Reworking an Antibody Fv Against a Nif11 Domain-Containing Protein

The target was a Nif11 domain-containing protein from Desulfobacter, and the binder was an antibody Fv made of a VH and a VL chain. The site posed a mixed chemical problem. Greasy target residues (Leu54, Leu56, Phe57, Met69) lay among acids (Glu47, Glu50), bases (Lys58, Arg72) and the polar Gln62, so a binder had to bury oil without stranding charge. Every structure and every change in binding described here was computed, not measured. Residues are numbered sequentially along each chain.

Target sequence: MTIQNAINFIRQAQHDNDFRSKLVKADTSQIRQEILDQNDLIFTPEEFEEAYSLTLFKCQHQENADALMAFRMWWIMLYRSPDSGVTSP

Starting design: VH: QVQLVESGGGVVQPGRSLRLSCAASGFTFSKYIMHWVRQAPGKGLEWVALIFWSGKNKYYADSVKGRFTISRDNSKNTVYLQVNTLRAEDTALYYCARFRPPYPGQTGFAMAYWGQGTLVTVSS VL: QSVLTQPPSVSAAPGQMVTISCSGSSSNKDLRPVSWYQHLPGTAPKLLIYDNNKRPSGIPDRFSGSKSGTSVTLGITGLQTGDEADYYCGTKDPKKDQYVFGGGTKLTVL

Modelled complex:
């Protein structure tokens, strides 16, 4: 179930510029998690990596595989970004 | 150092079953896709199955679908192949192999490390 | 039908160069990344090349890979008698959730 949420996240965020913009504009990891929670996209980093590898394995065309790899790099860089300010949950 | 050691092969009659095991060491087993590959006498390599690190996502060659089941126990660093309804053409040396490249940016599913294999002979 | 096609055998003398082809079948223009495996009798297969042209650590640079369209080539220069082996290409099947190998190529070093 939670691997499926990561699959759904990849599908949505890869092709939805507005959704990606909301995730980038989040000041803290807690705010990003809340955005994901509101969209029923709860997953762990380990579940994301399996979902990524599974999605990659299912690609038929190399250009889609390359785009997916670029998307993973974007998400990892965003996920690992330091919080930009002090916020309380 | 990475080691993969297969076991559980033997001589069996058609229609019977075996459970093959592959014990892994020298790496964090729970982070890797694992494969089974076989080679029949006088034939080339044939990919059989793979399993993702959660154990939930599994894929099979057409030749073994419905008869073989791949599984893993991450607490024991072991991947399994349950081989059911064996046929003469399943006679082969069965290898365990590991994929997960050490570097991001790879889009292929290459098998970097292999065991020495376990022999299954199906004969009446 | 085989997804990957290899010649059944190739041969060359020590010190020479040989190439081994691996071609995708049919109309699939997006052959996924190809790996090459060396299989010496009595040993485990060994990864030589991954992602078409990349060498794992410990593989000498006389082994090389290249890709053109649906065809991938393994090149071996400075042939040695120890290079006599079976060579397999492998890739993710472009249409199925499966991995596949080519039929293999026997290299004889005369």
């Amino acid at each position: 179930m939670t691997i499926q949420n990561a699959i759904n996240f990849i599908r949505q965020a890869q092709h939805d510029n507005d959704f990606r913009s909301k995730l980038v504009k989040a000041d803290t990891s807690q705010i990003r998690q809340e955005i994901l929670d509101q969209n029923d996209l709860i997953f762990t980093p380990e579940e994301f990596e399996e979902a990524y590898s599974l999605t990659l394995f299912k690609c038929q065309h190399q250009e889609n595989a390359d785009a997916l790899m670029a998307f993973r790099m974007w998400w990892i860089m965003l996920y690992r970004s330091p919080d930009s300010g002090v916020t309380s949950p | 150092q990475v080691q993969l050691v297969e076991s559980g092969g033997g001589v069996v009659q058609p229609g019977r079953s075996l459970r093959l095991s592959c014990a892994a060491s020298g790496f964090t087993f729970s982070k890797y896709i694992m494969h089974w590959v076989r080679q029949a006498p006088g034939k080339g390599l044939e990919w059989v199955a793979l399993i993702f690190w959660s154990g939930k996502n599994k894929y099979y060659a057409d030749s073994v679908k419905g008869r073989f089941t791949i599984s893993r126990d991450n607490s024991k660093n072991t991947v399994y192949l349950q081989v059911n309804t064996l046929r003469a053409e399943d006679t082969a040396l069965y290898y365990c192999a590991r994929f997960r490249p050490p570097y991001p940016g790879q889009t292929g599913f290459a098998m970097a490390y292999w065991g020495q294999g376990t022999l299954v002979t199906v004969s009446s | 039908q085989s997804v990957l096609t290899q010649p059944p055998s190739v041969s060359a003398a020590p010190g020479q160069m040989v190439t081994i082809s691996c071609s995708g079948s049919s109309s699939n223009k997006d052959l996924r990344p190809v790996s090459w495996y060396q299989h010496l009798p009595g040993t485990a297969p060994k990864l030589l090349i991954y992602d078409n042209n990349k060498r794992p650590s410990g593989i000498p640079d006389r082994f090389s890979g290249s890709k053109s369209g649906t065809s991938v080539t393994l090149g071996i220069t400075g042939l040695q008698t120890g290079d006599e082996a079976d060579y397999y290409c492998g890739t993710k099947d472009p249409k199925k959730d499966q991995y596949v190998f080519g039929g293999g190529t026997k290299l004889t070093v005369l």

In the starting model, VH Leu50, Phe52 and Phe109 covered target Phe57, while VH Thr107 and VL Arg32 hydrogen-bonded to target Gln62. VL Asp97 formed a salt bridge with target Lys58. This design was the first template.

1. The first candidate carried alanine in place of Gly105 and isoleucine in place of Thr107, both in CDR-H3 of VH. The predicted effect of this pair on binding was negative, and the template was kept. Thr107 had packed on target Leu56 and Met69 and hydrogen-bonded to Gln62; Ile107 kept only the Met69 contact. Residue 105 touched the target only lightly in either form. The loss of a polar partner for Gln62 may have contributed, but the two substitutions were not separated.

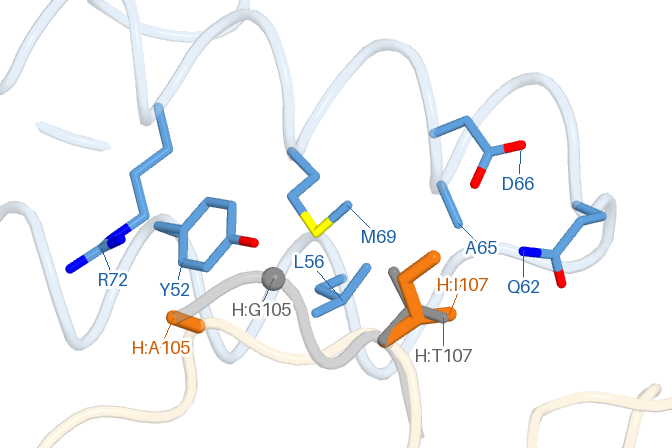
VH Ile107 in place of Thr107 and Ala105 in place of Gly105, near target Leu56, Gln62 and Met69; old side chains are gray, new ones orange and target residues blue. Only one of the repeated predictions is pictured each time, with dashes for its possible hydrogen bonds; a bond that most other predictions lack is treated as absent in the text.

2. The next candidate carried glutamate in place of Ser54, in CDR-H2 of VH. With Glu54 in place, the binder was predicted to outperform the template, and it became the new template. Ser54 had hydrogen-bonded to target Glu50 through both its backbone and its side chain. Glu54 kept the backbone bond but brought a like charge close to Glu50, which would ordinarily be unfavorable. Elsewhere, the VH Trp53 and Pro102 backbones gained hydrogen bonds to Glu50 and Arg72, while VH Asn57 lost its bond to Glu50. The contacts do not clearly account for the gain.

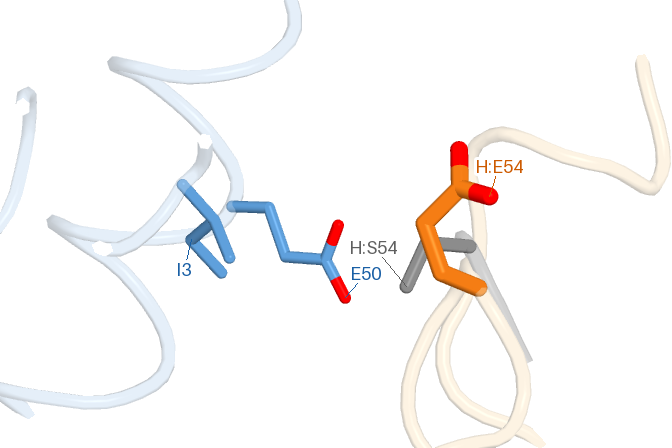
VH Glu54 in place of Ser54, near target Ile3 and Glu50.

3. Two CDR-L1 substitutions in VL were combined: glycine in place of Asp30 and valine in place of Arg32. Bearing both, the candidate was predicted to bind the target far less strongly, and the template stood. Asp30 had hydrogen-bonded to target His61, and Arg32 to Gln62 and the backbone of Cys59. Gly30 offered a backbone bond to Gln62, and Val32 packed on Leu56. Greasy contact probably did not repay the lost polar bonds, though the pair leaves each share unknown.

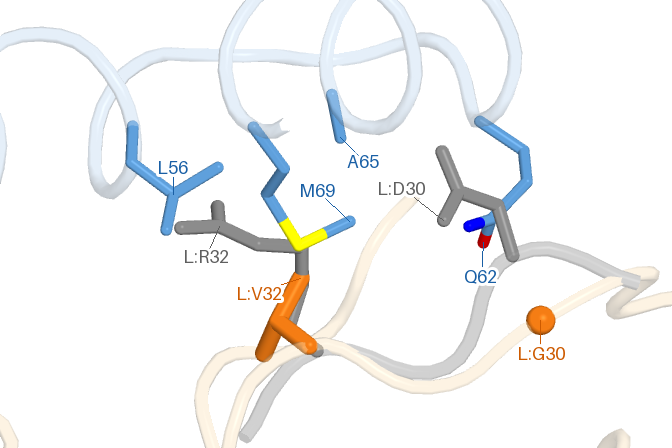
VL Val32 in place of Arg32 and Gly30 in place of Asp30, with the old binder laid onto the new pose, near target Leu56, Gln62, Ala65 and Met69.

4. Histidine was placed at VH Tyr32, in CDR-H1. The predicted effect of histidine in place of Tyr32 on binding was neutral, so the template was unchanged. Neither side chain held a steady contact with the target, which fits the small response.

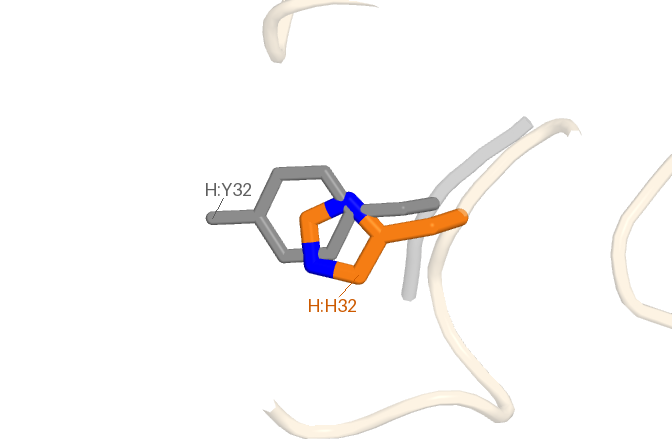
VH His32 in place of Tyr32, with no target residue close enough to be drawn.

5. This candidate had valine in place of VH Thr107. With Val107 in place, the binder was predicted to fall far short of the template, which was retained. Thr107 had hydrogen-bonded to target Gln62 and packed on Ala65 and Met69. Val107, similar in size but without a hydroxyl, packed on Leu56 and Met69 and made no bond to Gln62. The likeliest reason is that lost hydrogen bond, since greasy contact persisted.

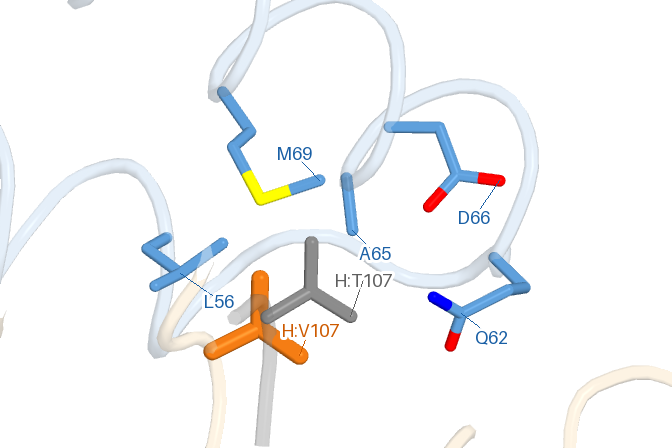
VH Val107 in place of Thr107, near target Leu56, Gln62, Ala65 and Met69.

6. Valine replaced VH Leu50, in CDR-H2. Bearing the Val50 substitution, the candidate was predicted to bind the target with about the same strength, and the template stayed. Both side chains packed on target Phe57. A somewhat smaller greasy group seemed to serve there equally well.

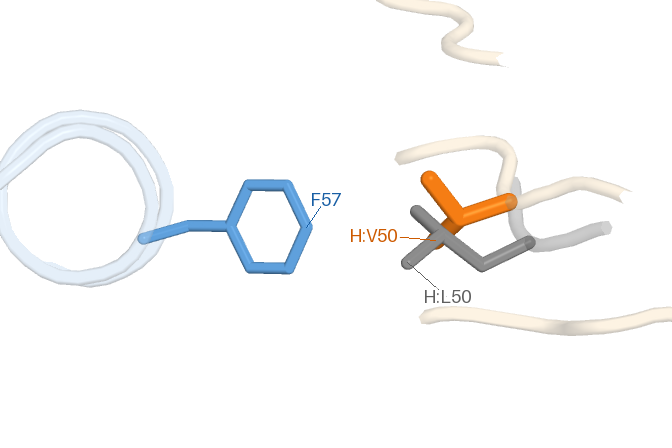
VH Val50 in place of Leu50, near target Phe57.

7. Leucine in place of Phe52, in CDR-H2, was paired with serine in place of Gly105, in CDR-H3, both in VH. The predicted effect of this pair on binding was strongly negative, and the template was kept. Phe52 had packed on target Glu50, Ser53, Leu54 and Phe57, whereas Gly105 had only grazed Met69 and Met73. The model did not place either new residue reliably, so their contacts cannot be compared. Losing the broad aromatic ring may have mattered, but the pairing leaves this open.

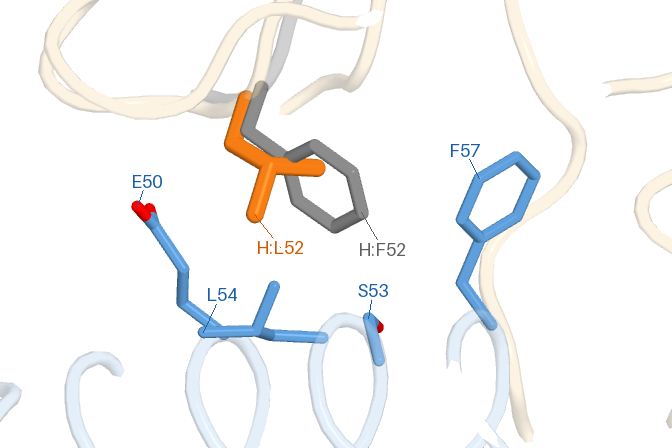
VH Leu52 in place of Phe52, near target Glu50, Ser53, Leu54 and Phe57.

8. Glutamine was placed at VH Trp53, in CDR-H2. With Gln53 in place, the binder was predicted to outperform the template, and it was carried forward as the new one. Trp53 had packed on target Glu49 and Glu50 and made a backbone hydrogen bond to Glu50. Gln53 kept only the packing on Glu50, while VH Pro104 gained contact with Met73. A smaller, polar side chain may simply suit this acidic patch better than a large indole.

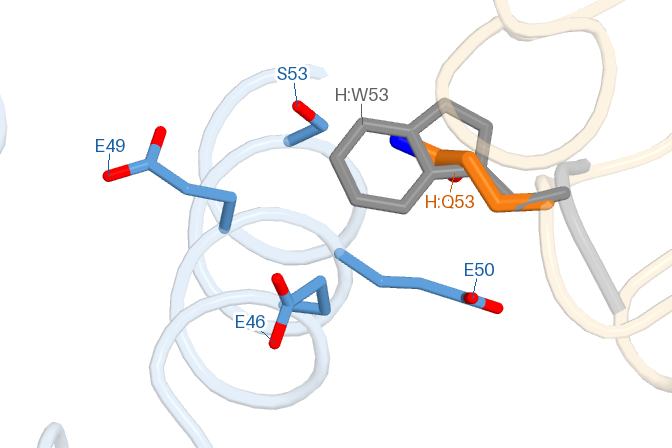
VH Gln53 in place of Trp53, near target Glu46, Glu49, Glu50 and Ser53.

9. Tyrosine was placed at VL Pro94, in CDR-L3. Bearing the Tyr94 substitution, the candidate was predicted to bind the target less strongly, and the template stood. Pro94 had lightly touched target Cys59 and Gln60; Tyr94 only brushed Gln60. Contacts shifted elsewhere, with VH Gln53 exchanging its packing on Glu50 for a hydrogen bond to target Ser53. These mixed changes do not explain the result.

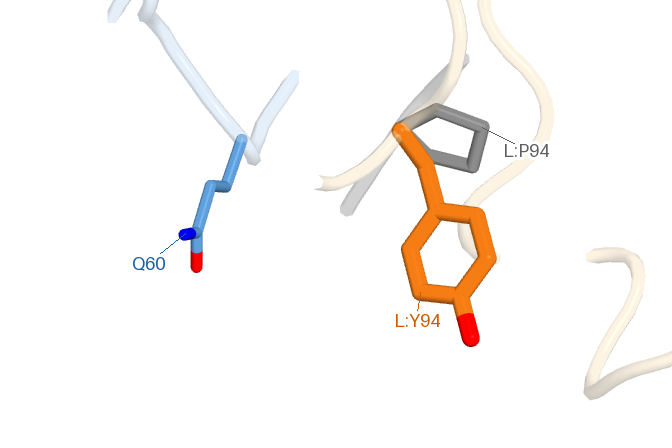
VL Tyr94 in place of Pro94, near target Gln60.

10. Leucine replaced VL Arg32, in CDR-L1. The predicted effect of leucine in place of Arg32 on binding was strongly negative, and the template was kept. Arg32 had hydrogen-bonded to target Gln62 and to the backbone of Cys59, but Leu32 held no steady contact. VH Thr107 also lost its bond to Gln62. A greasy side chain could not replace those polar bonds, which probably explains much of the loss.

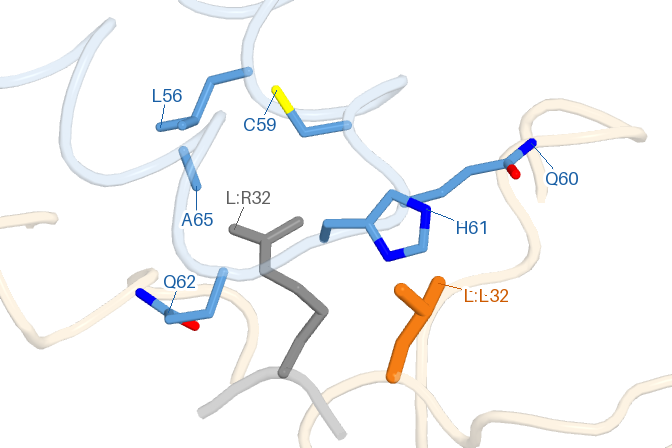
VL Leu32 in place of Arg32, near target Leu56, Cys59, Gln60, His61, Gln62 and Ala65.

11. The same VL position then received lysine in place of Arg32. With Lys32 in place, the binder was predicted to underperform the template, which was retained. Lys32 hydrogen-bonded to the backbones of target Cys59 and Gln60, but not to Gln62. Positive charge alone was apparently not enough, and the missing Gln62 bond is a plausible cause.

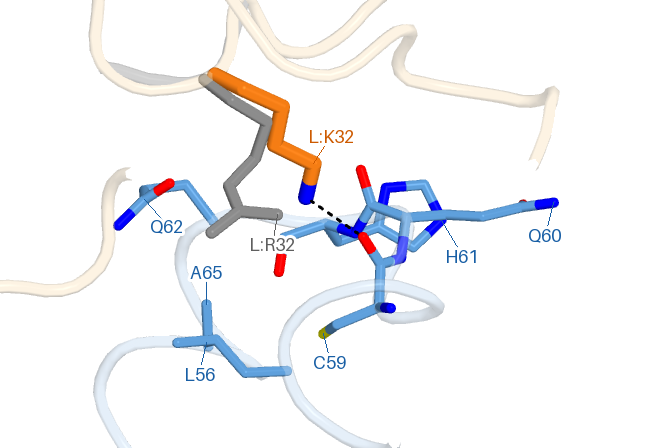
VL Lys32 in place of Arg32, near target Leu56, Cys59, Gln60, His61, Gln62 and Ala65.

12. Histidine replaced VH Gln53. Bearing the His53 substitution, the candidate was predicted to bind the target less strongly, and the template stayed. Both residues packed on target Glu50, though Glu54 of VH again sat close to that acid. The direct contacts give no clear reason for the drop.

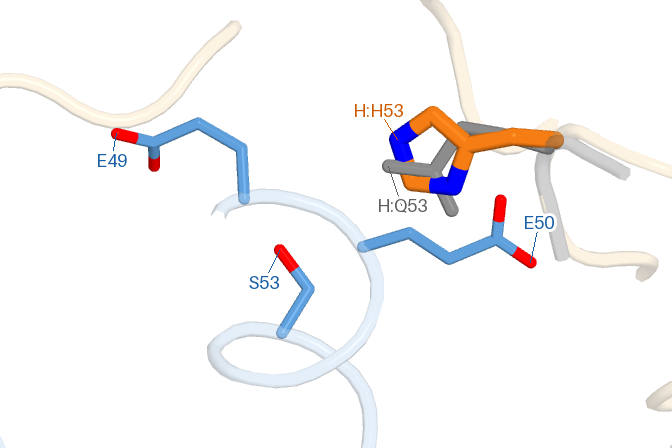
VH His53 in place of Gln53, near target Glu49, Glu50 and Ser53.

13. Lysine was placed at VH Leu50. The predicted effect of lysine in place of Leu50 on binding was strongly negative, and the template was kept. Both side chains packed on target Phe57, so contact alone did not distinguish them. The likely penalty was a charged group set against a greasy ring.

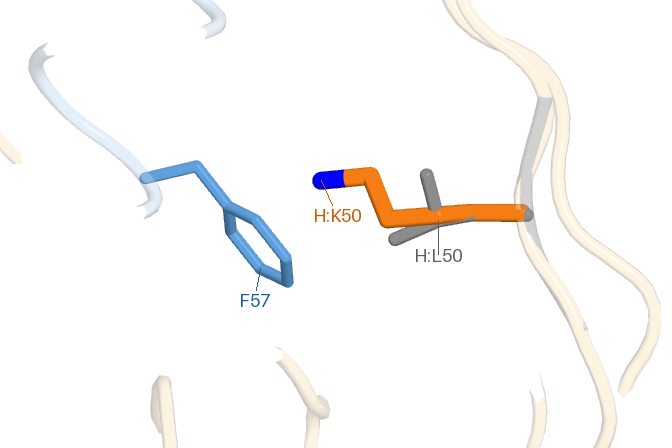
VH Lys50 in place of Leu50, near target Phe57.

14. Valine replaced VL Tyr99, in CDR-L3. With Val99 in place, the binder was predicted to match the template closely, and no change was carried forward. Each side chain only grazed target Phe57, so little appeared to depend on it.

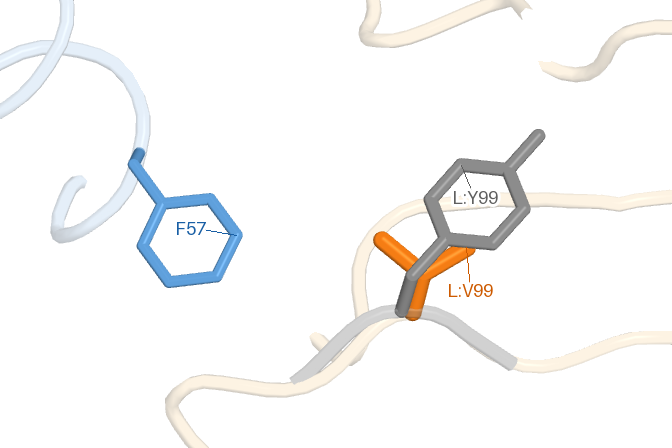
VL Val99 in place of Tyr99, near target Phe57.

15. Aspartate replaced VH Asn57, in CDR-H2. Bearing the Asp57 substitution, the candidate was predicted to bind the target with about the same strength, and the template stood. Both residues packed on target Leu54, but Asp57 set a like charge near Glu50. Any cost of that charge was too small to show.

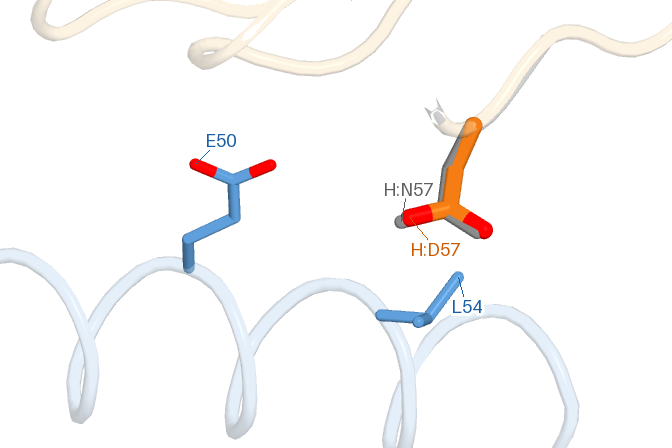
VH Asp57 in place of Asn57, near target Glu50 and Leu54.

16. Two CDR-H3 substitutions in VH were combined: glutamine in place of Phe99 and leucine in place of Pro102. The predicted effect of this pair on binding was positive, and the candidate became the new template. Residue 99 held no steady target contact before or after. Pro102 had packed on target Tyr52; Leu102 packed on Ser53 and Leu56 and kept the backbone bond to Arg72. The added greasy contact with Leu56 may have helped, but the pair was not separated.

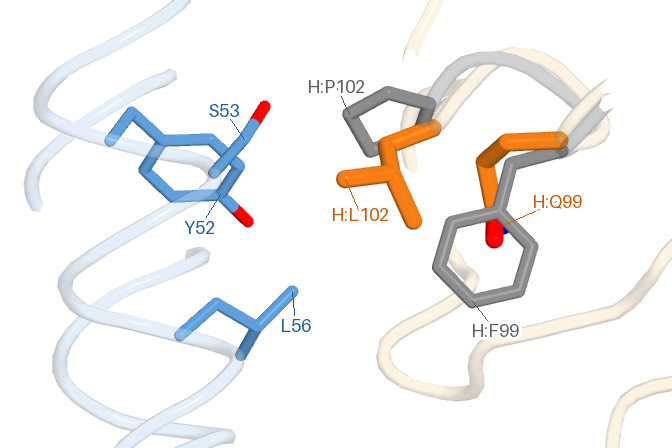
VH Leu102 in place of Pro102 and Gln99 in place of Phe99, near target Tyr52, Ser53 and Leu56.

That last template was the overall best. It carried Glu54, Gln53, Gln99 and Leu102 in VH, and was predicted to bind far more strongly than the starting design.

Final design: VH: QVQLVESGGGVVQPGRSLRLSCAASGFTFSKYIMHWVRQAPGKGLEWVALIFQEGKNKYYADSVKGRFTISRDNSKNTVYLQVNTLRAEDTALYYCARQRPLYPGQTGFAMAYWGQGTLVTVSS VL: QSVLTQPPSVSAAPGQMVTISCSGSSSNKDLRPVSWYQHLPGTAPKLLIYDNNKRPSGIPDRFSGSKSGTSVTLGITGLQTGDEADYYCGTKDPKKDQYVFGGGTKLTVL

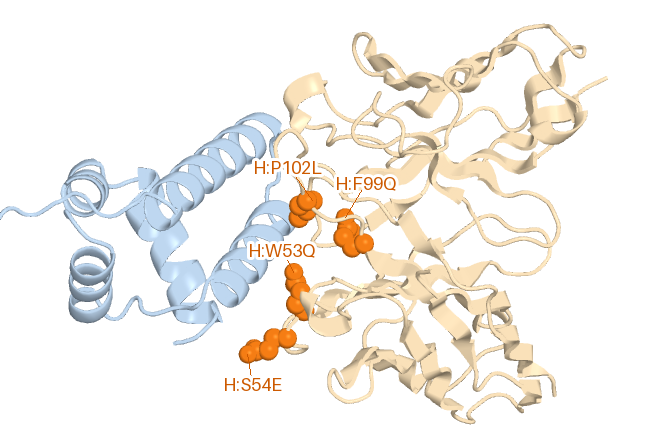
The whole final complex, target pale blue and binder pale orange, with the side chains that differ from the start shown as orange spheres.

Taken together, the predictions favored a greasy core with polar anchors. VH position 50 needed an uncharged, greasy side chain against target Phe57: leucine and valine served alike, and lysine did not. Phe52 covered the same region and was best left alone, though its one replacement came with a second substitution. VH position 107 favored threonine, which paired greasy contact with a hydrogen bond to Gln62. VL position 32 favored arginine: lysine was a poorer substitute, and leucine a much poorer one.

Near target Glu50, VH position 53 favored glutamine over tryptophan or histidine. Glutamate at 54 was favored over serine despite the nearby acids, a result the contacts leave unexplained and no general license to add negative charge. Leucine at VH 102 looked useful, with its credit shared with Gln99. VH Tyr59 and Phe109, and VL Lys92 and Asp97, also made contacts in the final model, but were never varied, so their importance remains untested. The predictions advise against removing the polar partners of Gln62, or placing a charge against Phe57.